# Mutating a minibinder against cytochrome c oxidase subunit II

A phenylalanine sits on a loop of cytochrome c oxidase subunit II from Methylococcaceae, its aromatic ring available to a binding partner. Around it lie a leucine, an isoleucine and a pair of arginines, forming a site that is part hydrophobic and part charged. None of the binders described here was made or assayed, so every structure and outcome is a prediction.

The target sequence: MKGRLLIASLLALLLETNASYAETASAADVPVISIKASRFLYQPNKIVLKKGQTVVLEIESLDRLHGFAIPELGVRAEATPGQKIRLSITPTKTGSFMFYCDIFCGSGHEEMAGAIIVES

The starting 71-residue minibinder: SELMQDLQRHFTRVGGSPEEKAKLSAILDAHVRGGYQALTDAQLDNMVEIARSDPELAARHEARAAAVKQR

In silico complex, binder last:
Amino acid sequence: MKGRLLIASLLALLLETNASYAETASAADVPVISIKASRFLYQPNKIVLKKGQTVVLEIESLDRLHGFAIPELGVRAEATPGQKIRLSITPTKTGSFMFYCDIFCGSGHEEMAGAIIVES
Amino acid sequence: SELMQDLQRHFTRVGGSPEEKAKLSAILDAHVRGGYQALTDAQLDNMVEIARSDPELAARHEARAAAVKQR
């Protein structure tokens, strides 16, 4: 009469051990793209992404306050020295989308730009 | 520095003449090289004039001066 109870206890142990094989490849594996702003450029100034790919843009300045704007993707941040700003983006359209400095930063400000290339 | 960031944001918001743009560019370049000590007296006077000309900057400039006194 108690043999079914012992089988149930063994099945519960097996379930606990099976759960220990869950993959650790979670949201923590989102690619991080480091972008350095300085007078008067971004490094890198060309970034290639896939449509539907979630990435984190990590932006910092090497010298002073710079803007970082990608209007066609609805992205805007400020880069100051000593602070890393992280933005999660998932592009929904293919194409070439300009990013640029939108805070006056000096004589080369108007040329301070780059591109996000989104491929299918 | 907060004041330099405030000057950058102010000029971005309101714009200015080509002469004002060039003066602020030179101030920003000098400050990157050596902080406030790298600015000439004329450049410091230009900063004060810019800050005084905008009520938002003037308010922050006065608050910054008060904060420096408390250090």
């Amino acid at each position: 009469m108690k043999g079914r109870l012992l089988i149930a206890s063994l099945l519960a142990l097996l379930l606990e051990t099976n759960a220990s094989y869950a993959e650790t490849a979670s949201a923590a594996d989102v690619p991080v793209i480091s972008i350095k702003a300085s007078r008067f450029l971004y490094q890198p100034n060309k970034i290639v992404l896939k449509k539907g790919q979630t990435v984190v843009l990590e932006i910092e300045s090497l010298d002073r306050l710079h803007g970082f704007a990608i209007p066609e993707l609805g992205v805007r941040a400020e880069a100051t020295p000593g602070q890393k700003i992280r933005l999660s983006i998932t592009p929904t359209k293919t194409g070439s989308f300009m990013f640029y400095c939108d805070i006056f930063c000096g004589s080369g400000h108007e040329e301070m730009a780059g591109a996000i290339i989104v491929e299918s | 520095s907060e004041l330099m960031q405030d000057l950058q944001r102010h000029f971005t918001r309101v714009g200015g003449s080509p002469e004002e743009k060039a003066k602020l560019s030179a101030i920003l370049d000098a400050h990157v090289r050596g902080g406030y000590q790298a600015l000439t007296d004329a450049q410091l006077d230009n900063m004060v004039e810019i800050a005084r000309s905008d009520p938002e900057l003037a308010a922050r400039h006065e608050a910054r001066a008060a904060a420096v006194k408390q250090r």

The binder's first two helices made the contacts. Helix 1 lay against the target's L65, I103 and F104, while helix 2 ran from F104 toward the target's R39 and R64. Each step was compared with the baseline, the best design up to that point.

1. S25T, in helix 2, was strongly disfavored by the calculation. The binder's S25 had rested against the target's G106, and the mutant could not be placed reliably. Glycine lets a helix approach closely, so threonine's extra methyl group may have lacked room.

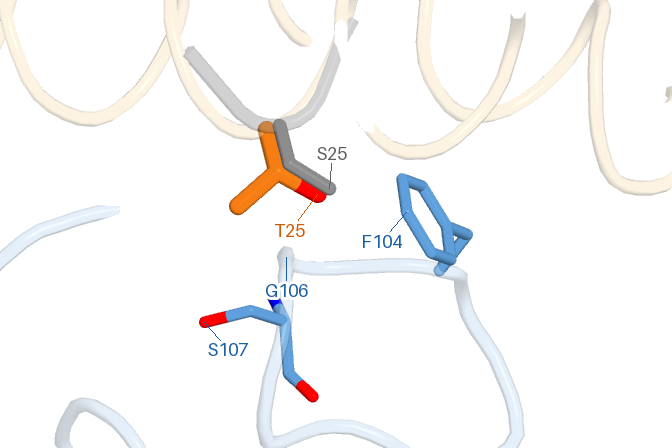
S25T overlaid on the baseline pose near the target's F104, G106 and S107, with the old side chain gray, the new one orange and target residues blue. Throughout, dashed lines are the polar contacts of just the one model drawn; the text goes by what most predictions agree on, which may be fewer bonds.

2. A26P, at the next position, was predicted to be severely damaging. A26 had made no lasting contact with the target, yet the mutation left the binding mode uncertain. Proline lacks the amide hydrogen a helix needs and probably distorted helix 2.

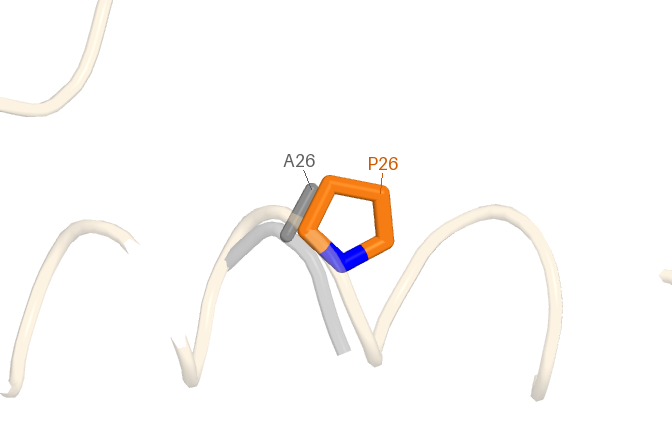
A26P overlaid on the baseline pose, with no target residue near enough to draw.

3. K21S was expected to give a much weaker binder. The binder's K21, in helix 2, had leaned on the target's F104 and formed a salt bridge with its E110. With serine, no convincing complex emerged. A short, polar residue could plausibly replace neither interaction, and serine also supports helices poorly.

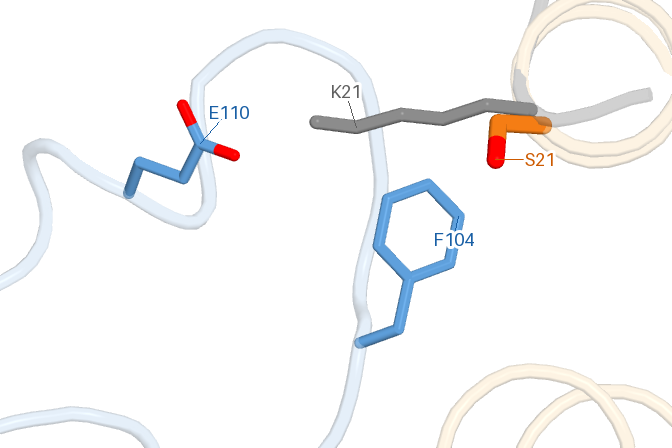
K21S overlaid on the baseline pose beside the target's F104 and E110.

4. R9H, F11K and K21R together were heavily disfavored by the calculation. In helix 1, R9 had touched the target's L65 and paired with its E78, while F11 joined K21 against F104. The mutant had no dependable placement. Trading an aromatic partner of F104 for a charge looked costly, but the three effects could not be separated.

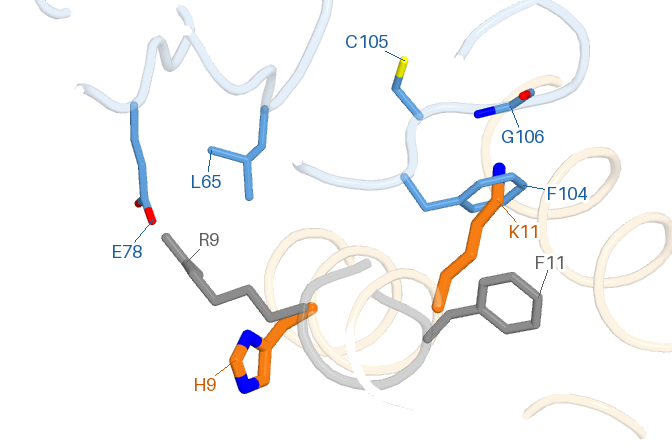
R9H and F11K overlaid on the baseline pose near the target's L65, E78 and F104.

5. Q5E, T12M and D29Y were predicted to be very damaging as a set. Q5 had lain against the target's L65, T12 had touched I103 and hydrogen-bonded to the F104 backbone, and D29 had formed a salt bridge with R39. The new complex was too uncertain to read. Methionine has no hydroxyl and tyrosine no negative charge, so either loss may have contributed.

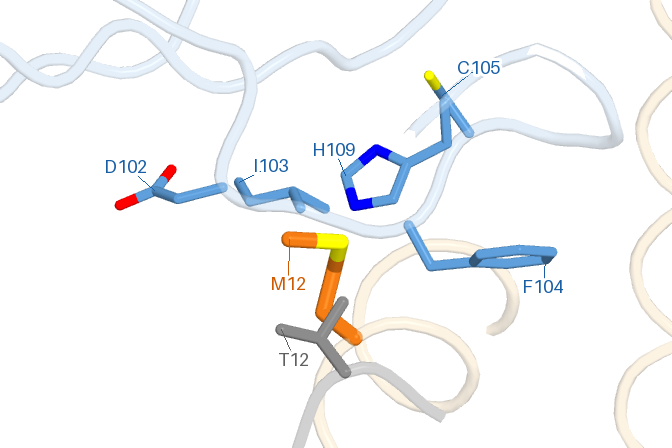
T12M overlaid on the baseline pose near the target's D102, I103 and F104.

6. V32D, in helix 2, was predicted to be highly advantageous and became the baseline. Valine had offered only nonpolar contact to the target's R39 and R64. Aspartate stayed against R39 and formed salt bridges with both arginines. That attraction apparently outweighed having the target's negatively charged D63 close by.

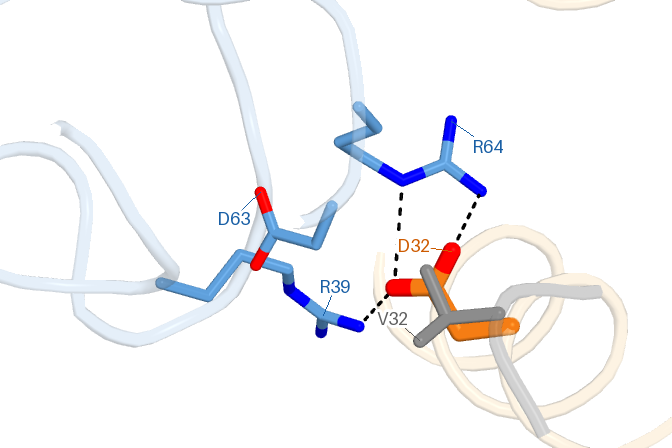
V32D among the target's R39, D63 and R64.

7. Q5M, Q8M and R9V, all in helix 1, were expected to make a far weaker binder. M5 kept the contact with the target's L65. Q8 had hydrogen-bonded to R64 and to the backbone of L65 and F104, whereas M8 merely nestled among R64, L65, I103 and C105. V9 only grazed L65 and gave up the E78 salt bridge, and the binder's L28 lost touch with F104. Hydrophobic contact seemed a poor substitute for the polar bonds, though no single mutation could be blamed.

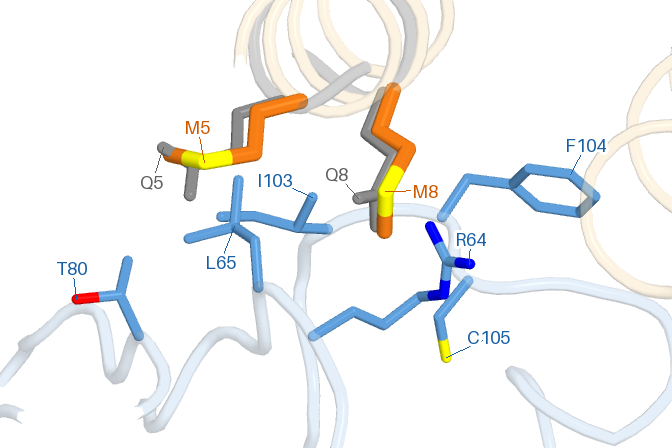
Q8M and Q5M near the target's R64, L65, I103, F104 and C105.

8. The calculation sharply disfavored the combination of Q8T, L24G and H31Y, and found no trustworthy arrangement for it. Threonine was probably too short for Q8's hydrogen bonds, glycine removed the side chain that L24 had set against the target's F104, and tyrosine may not have reproduced H31's hydrogen bond to R64. Any of these could have mattered.

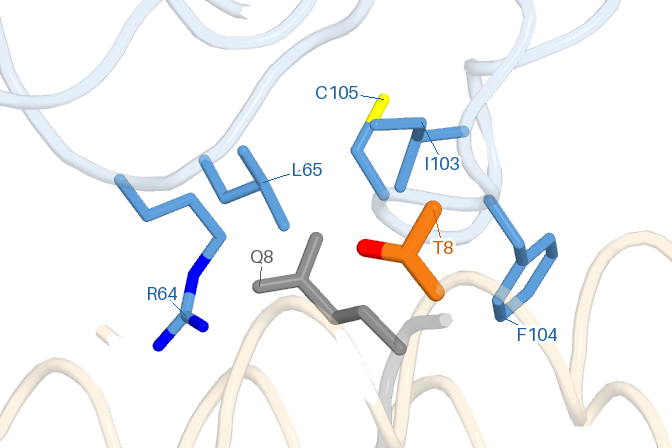
Q8T overlaid on the baseline pose near the target's R64, L65 and F104.

9. K21A was favored by the calculation and was carried forward. Alanine still touched the target's F104 but gave up the salt bridge to E110, showing that this pairing was dispensable in the model. Serine's poor showing in step 3 therefore more likely reflected its polarity or weaker helix preference than the missing charge.

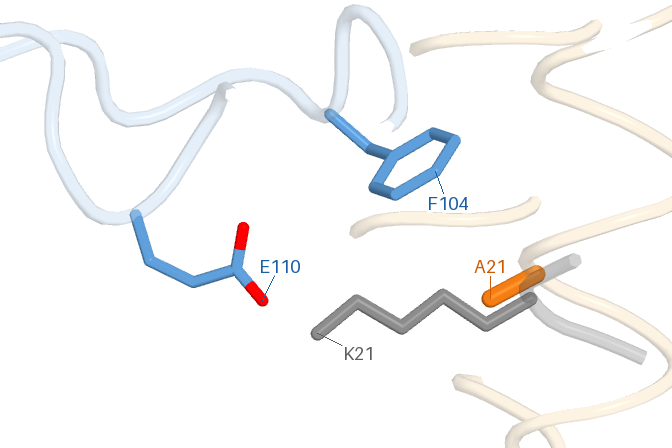
K21A beside the target's F104 and E110.

10. K23H, N46D and E56R were jointly predicted to be advantageous, and all three entered the baseline. These positions, in helices 2, 3 and 4 respectively, had no persistent contact with the target before or after. The contacts did not explain the gain, and no mutation could be credited alone.

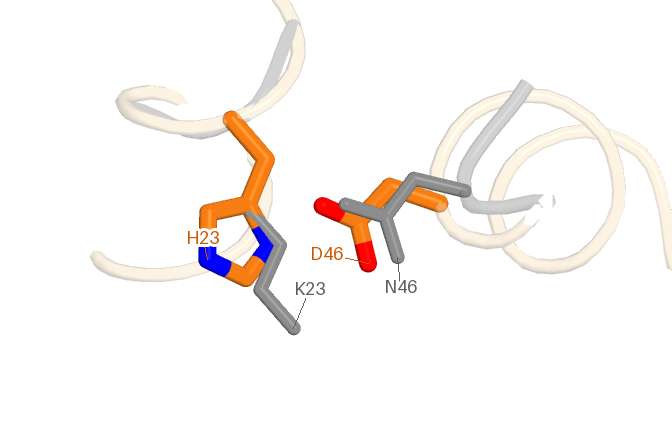
K23H and N46D, with no target residue near enough to draw.

11. D32W was expected to yield a much weaker binder. It removed the salt bridges to the target's R39 and R64, and the binder's position became unclear. Since the smaller, uncharged valine had been accommodated here, tryptophan's bulk probably added to the cost of losing the charge.

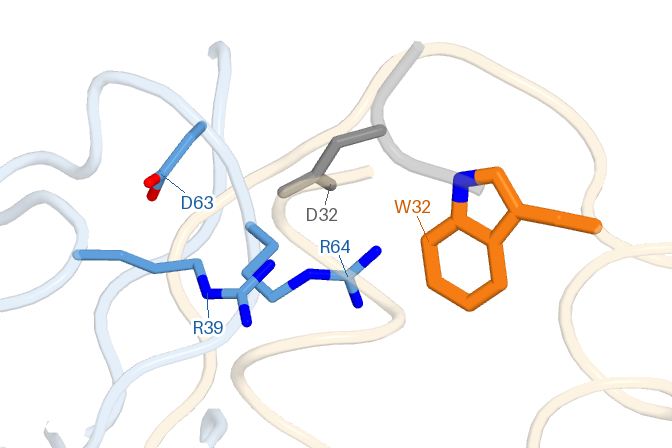
D32W overlaid on the baseline pose among the target's R39, D63 and R64.

12. R9L, L24A and L28K were predicted to be severely damaging together, leaving no credible complex. R9 had paired with the target's E78, L24 had pressed against F104, and L28 had sat among R64, F104 and C105. A lysine there would bring positive charge to a largely nonpolar spot beside an arginine, one plausible cause among several.

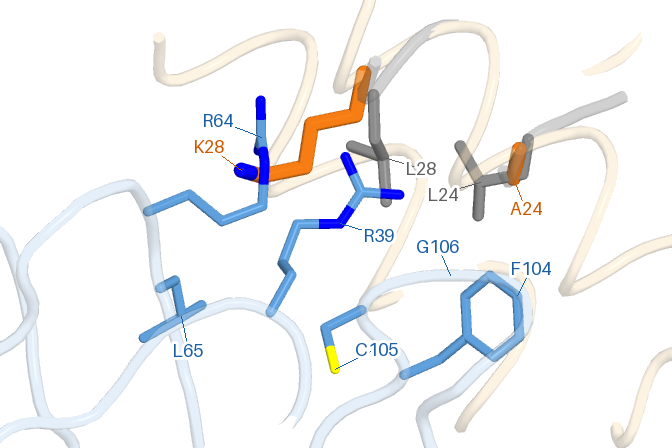
L28K and L24A overlaid on the baseline pose near the target's R64, F104 and C105.

13. D29Y, this time alone, was strongly disfavored by the calculation. The binder's D29 had paired with the target's R39, and the tyrosine mutant could not be positioned with any certainty. This mutation might have sufficed to explain step 5, although lost charge and added bulk remained entangled.

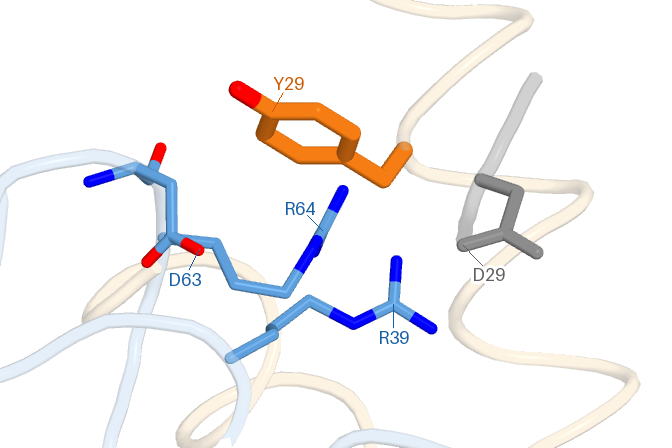
D29Y overlaid on the baseline pose near the target's R39, D63 and R64.

14. A21L was predicted to be very damaging. Leucine still touched the target's F104, but the binder's F11 no longer did. The original lysine had coexisted with the F11 contact, so leucine's branched shape, more than its length, may have crowded the space around the ring.

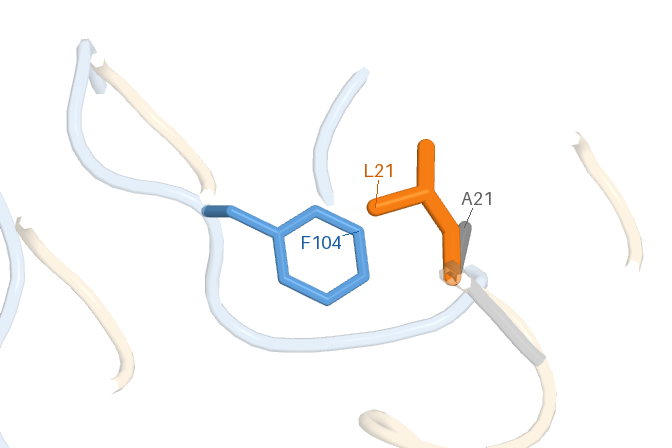
A21L beside the target's F104.

15. D29S was expected to produce a far weaker binder, and its placement on the target was unresolved. Serine is too small to be a likely source of crowding. Taken with the tyrosine result, this suggested that position 29 depended on its negative charge and the salt bridge to the target's R39.

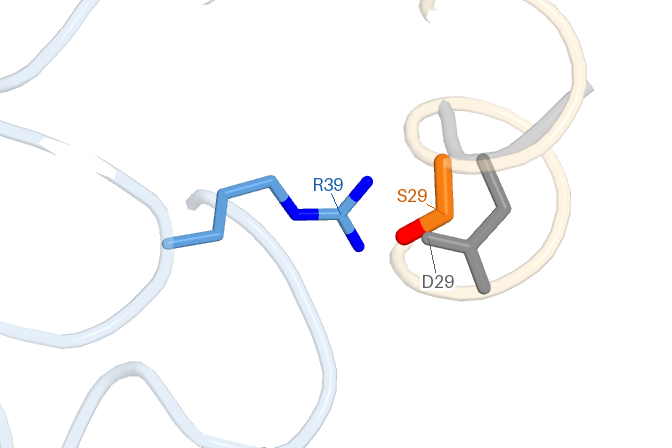
D29S overlaid on the baseline pose beside the target's R39.

16. Q5I, R9G and A21E were heavily disfavored as a group. I5 remained against the target's L65, but G9 lost both L65 and the E78 salt bridge. E21 touched F104 while bringing a negative charge near the target's E110. Repulsion, lost contacts and a glycine-loosened helix could each have played a part.

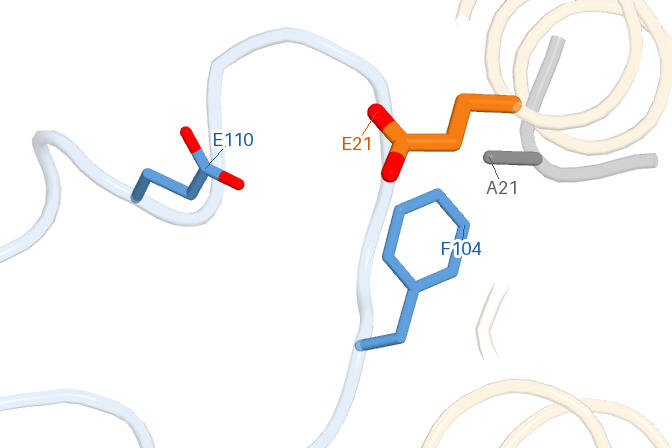
A21E beside the target's F104 and E110.

17. L28A was predicted to be highly damaging. The binder's L28 had lain against the target's R64, F104 and C105, with its backbone hydrogen-bonded to R64. The alanine mutant had no well-defined binding mode. Because alanine retains the same backbone groups, the likely cause was the gap left by the missing leucine side chain.

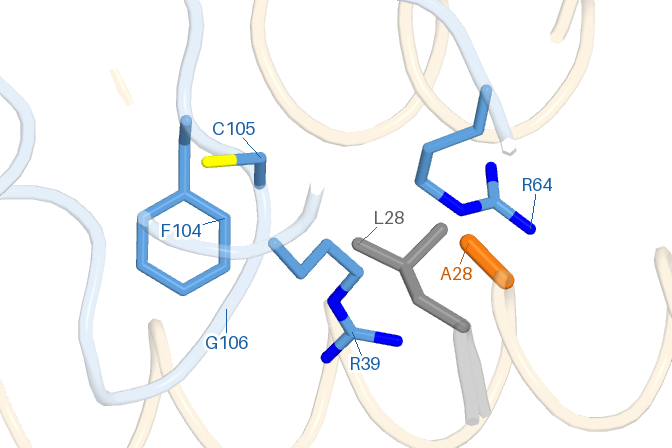
L28A overlaid on the baseline pose near the target's R64, F104 and C105.

The best design overall was the baseline from step 10, carrying K21A, K23H, V32D, N46D and E56R. Its interface was modelled with confidence, and it was expected to be a much stronger binder than the starting design.

The final sequence: SELMQDLQRHFTRVGGSPEEAAHLSAILDAHDRGGYQALTDAQLDDMVEIARSDPRLAARHEARAAAVKQR

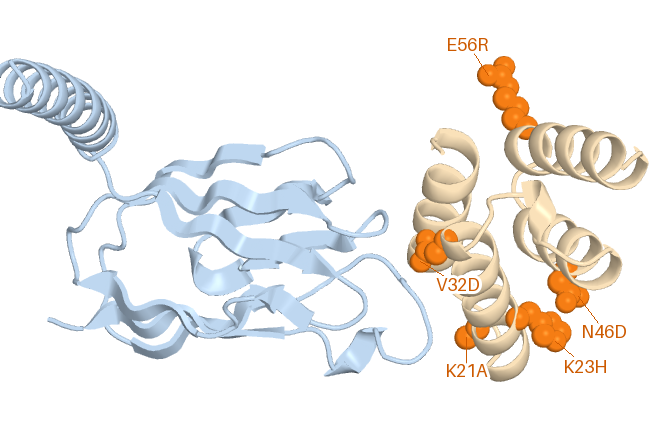
The final complex, with the target pale blue, the binder pale orange and the side chains that differ from the start as orange spheres.

For this target, the predictions favored a close nonpolar fit around F104, supplied by the binder's F11, A21, L24 and L28. Position 28 needed leucine's bulk, while position 21 did best with alanine and poorly with serine or leucine. Next to the target's G106, they preferred the binder's small S25, which in the final model also hydrogen-bonded to the backbone of the target's S107.

At the target's R39 and R64, the predictions favored negative charge, with aspartates at binder positions 29 and 32. They also leaned toward keeping the binder's polar contacts: Q8 and T12 with the target's backbone, H31 with R64, and R9 with E78. That evidence was less direct, because those residues, like Q5, F11 and L24, were only mutated in groups. The clearest things to avoid were proline within helix 2, branching at position 21 or 25, a shrunken side chain at 28, and uncharged replacements for either aspartate.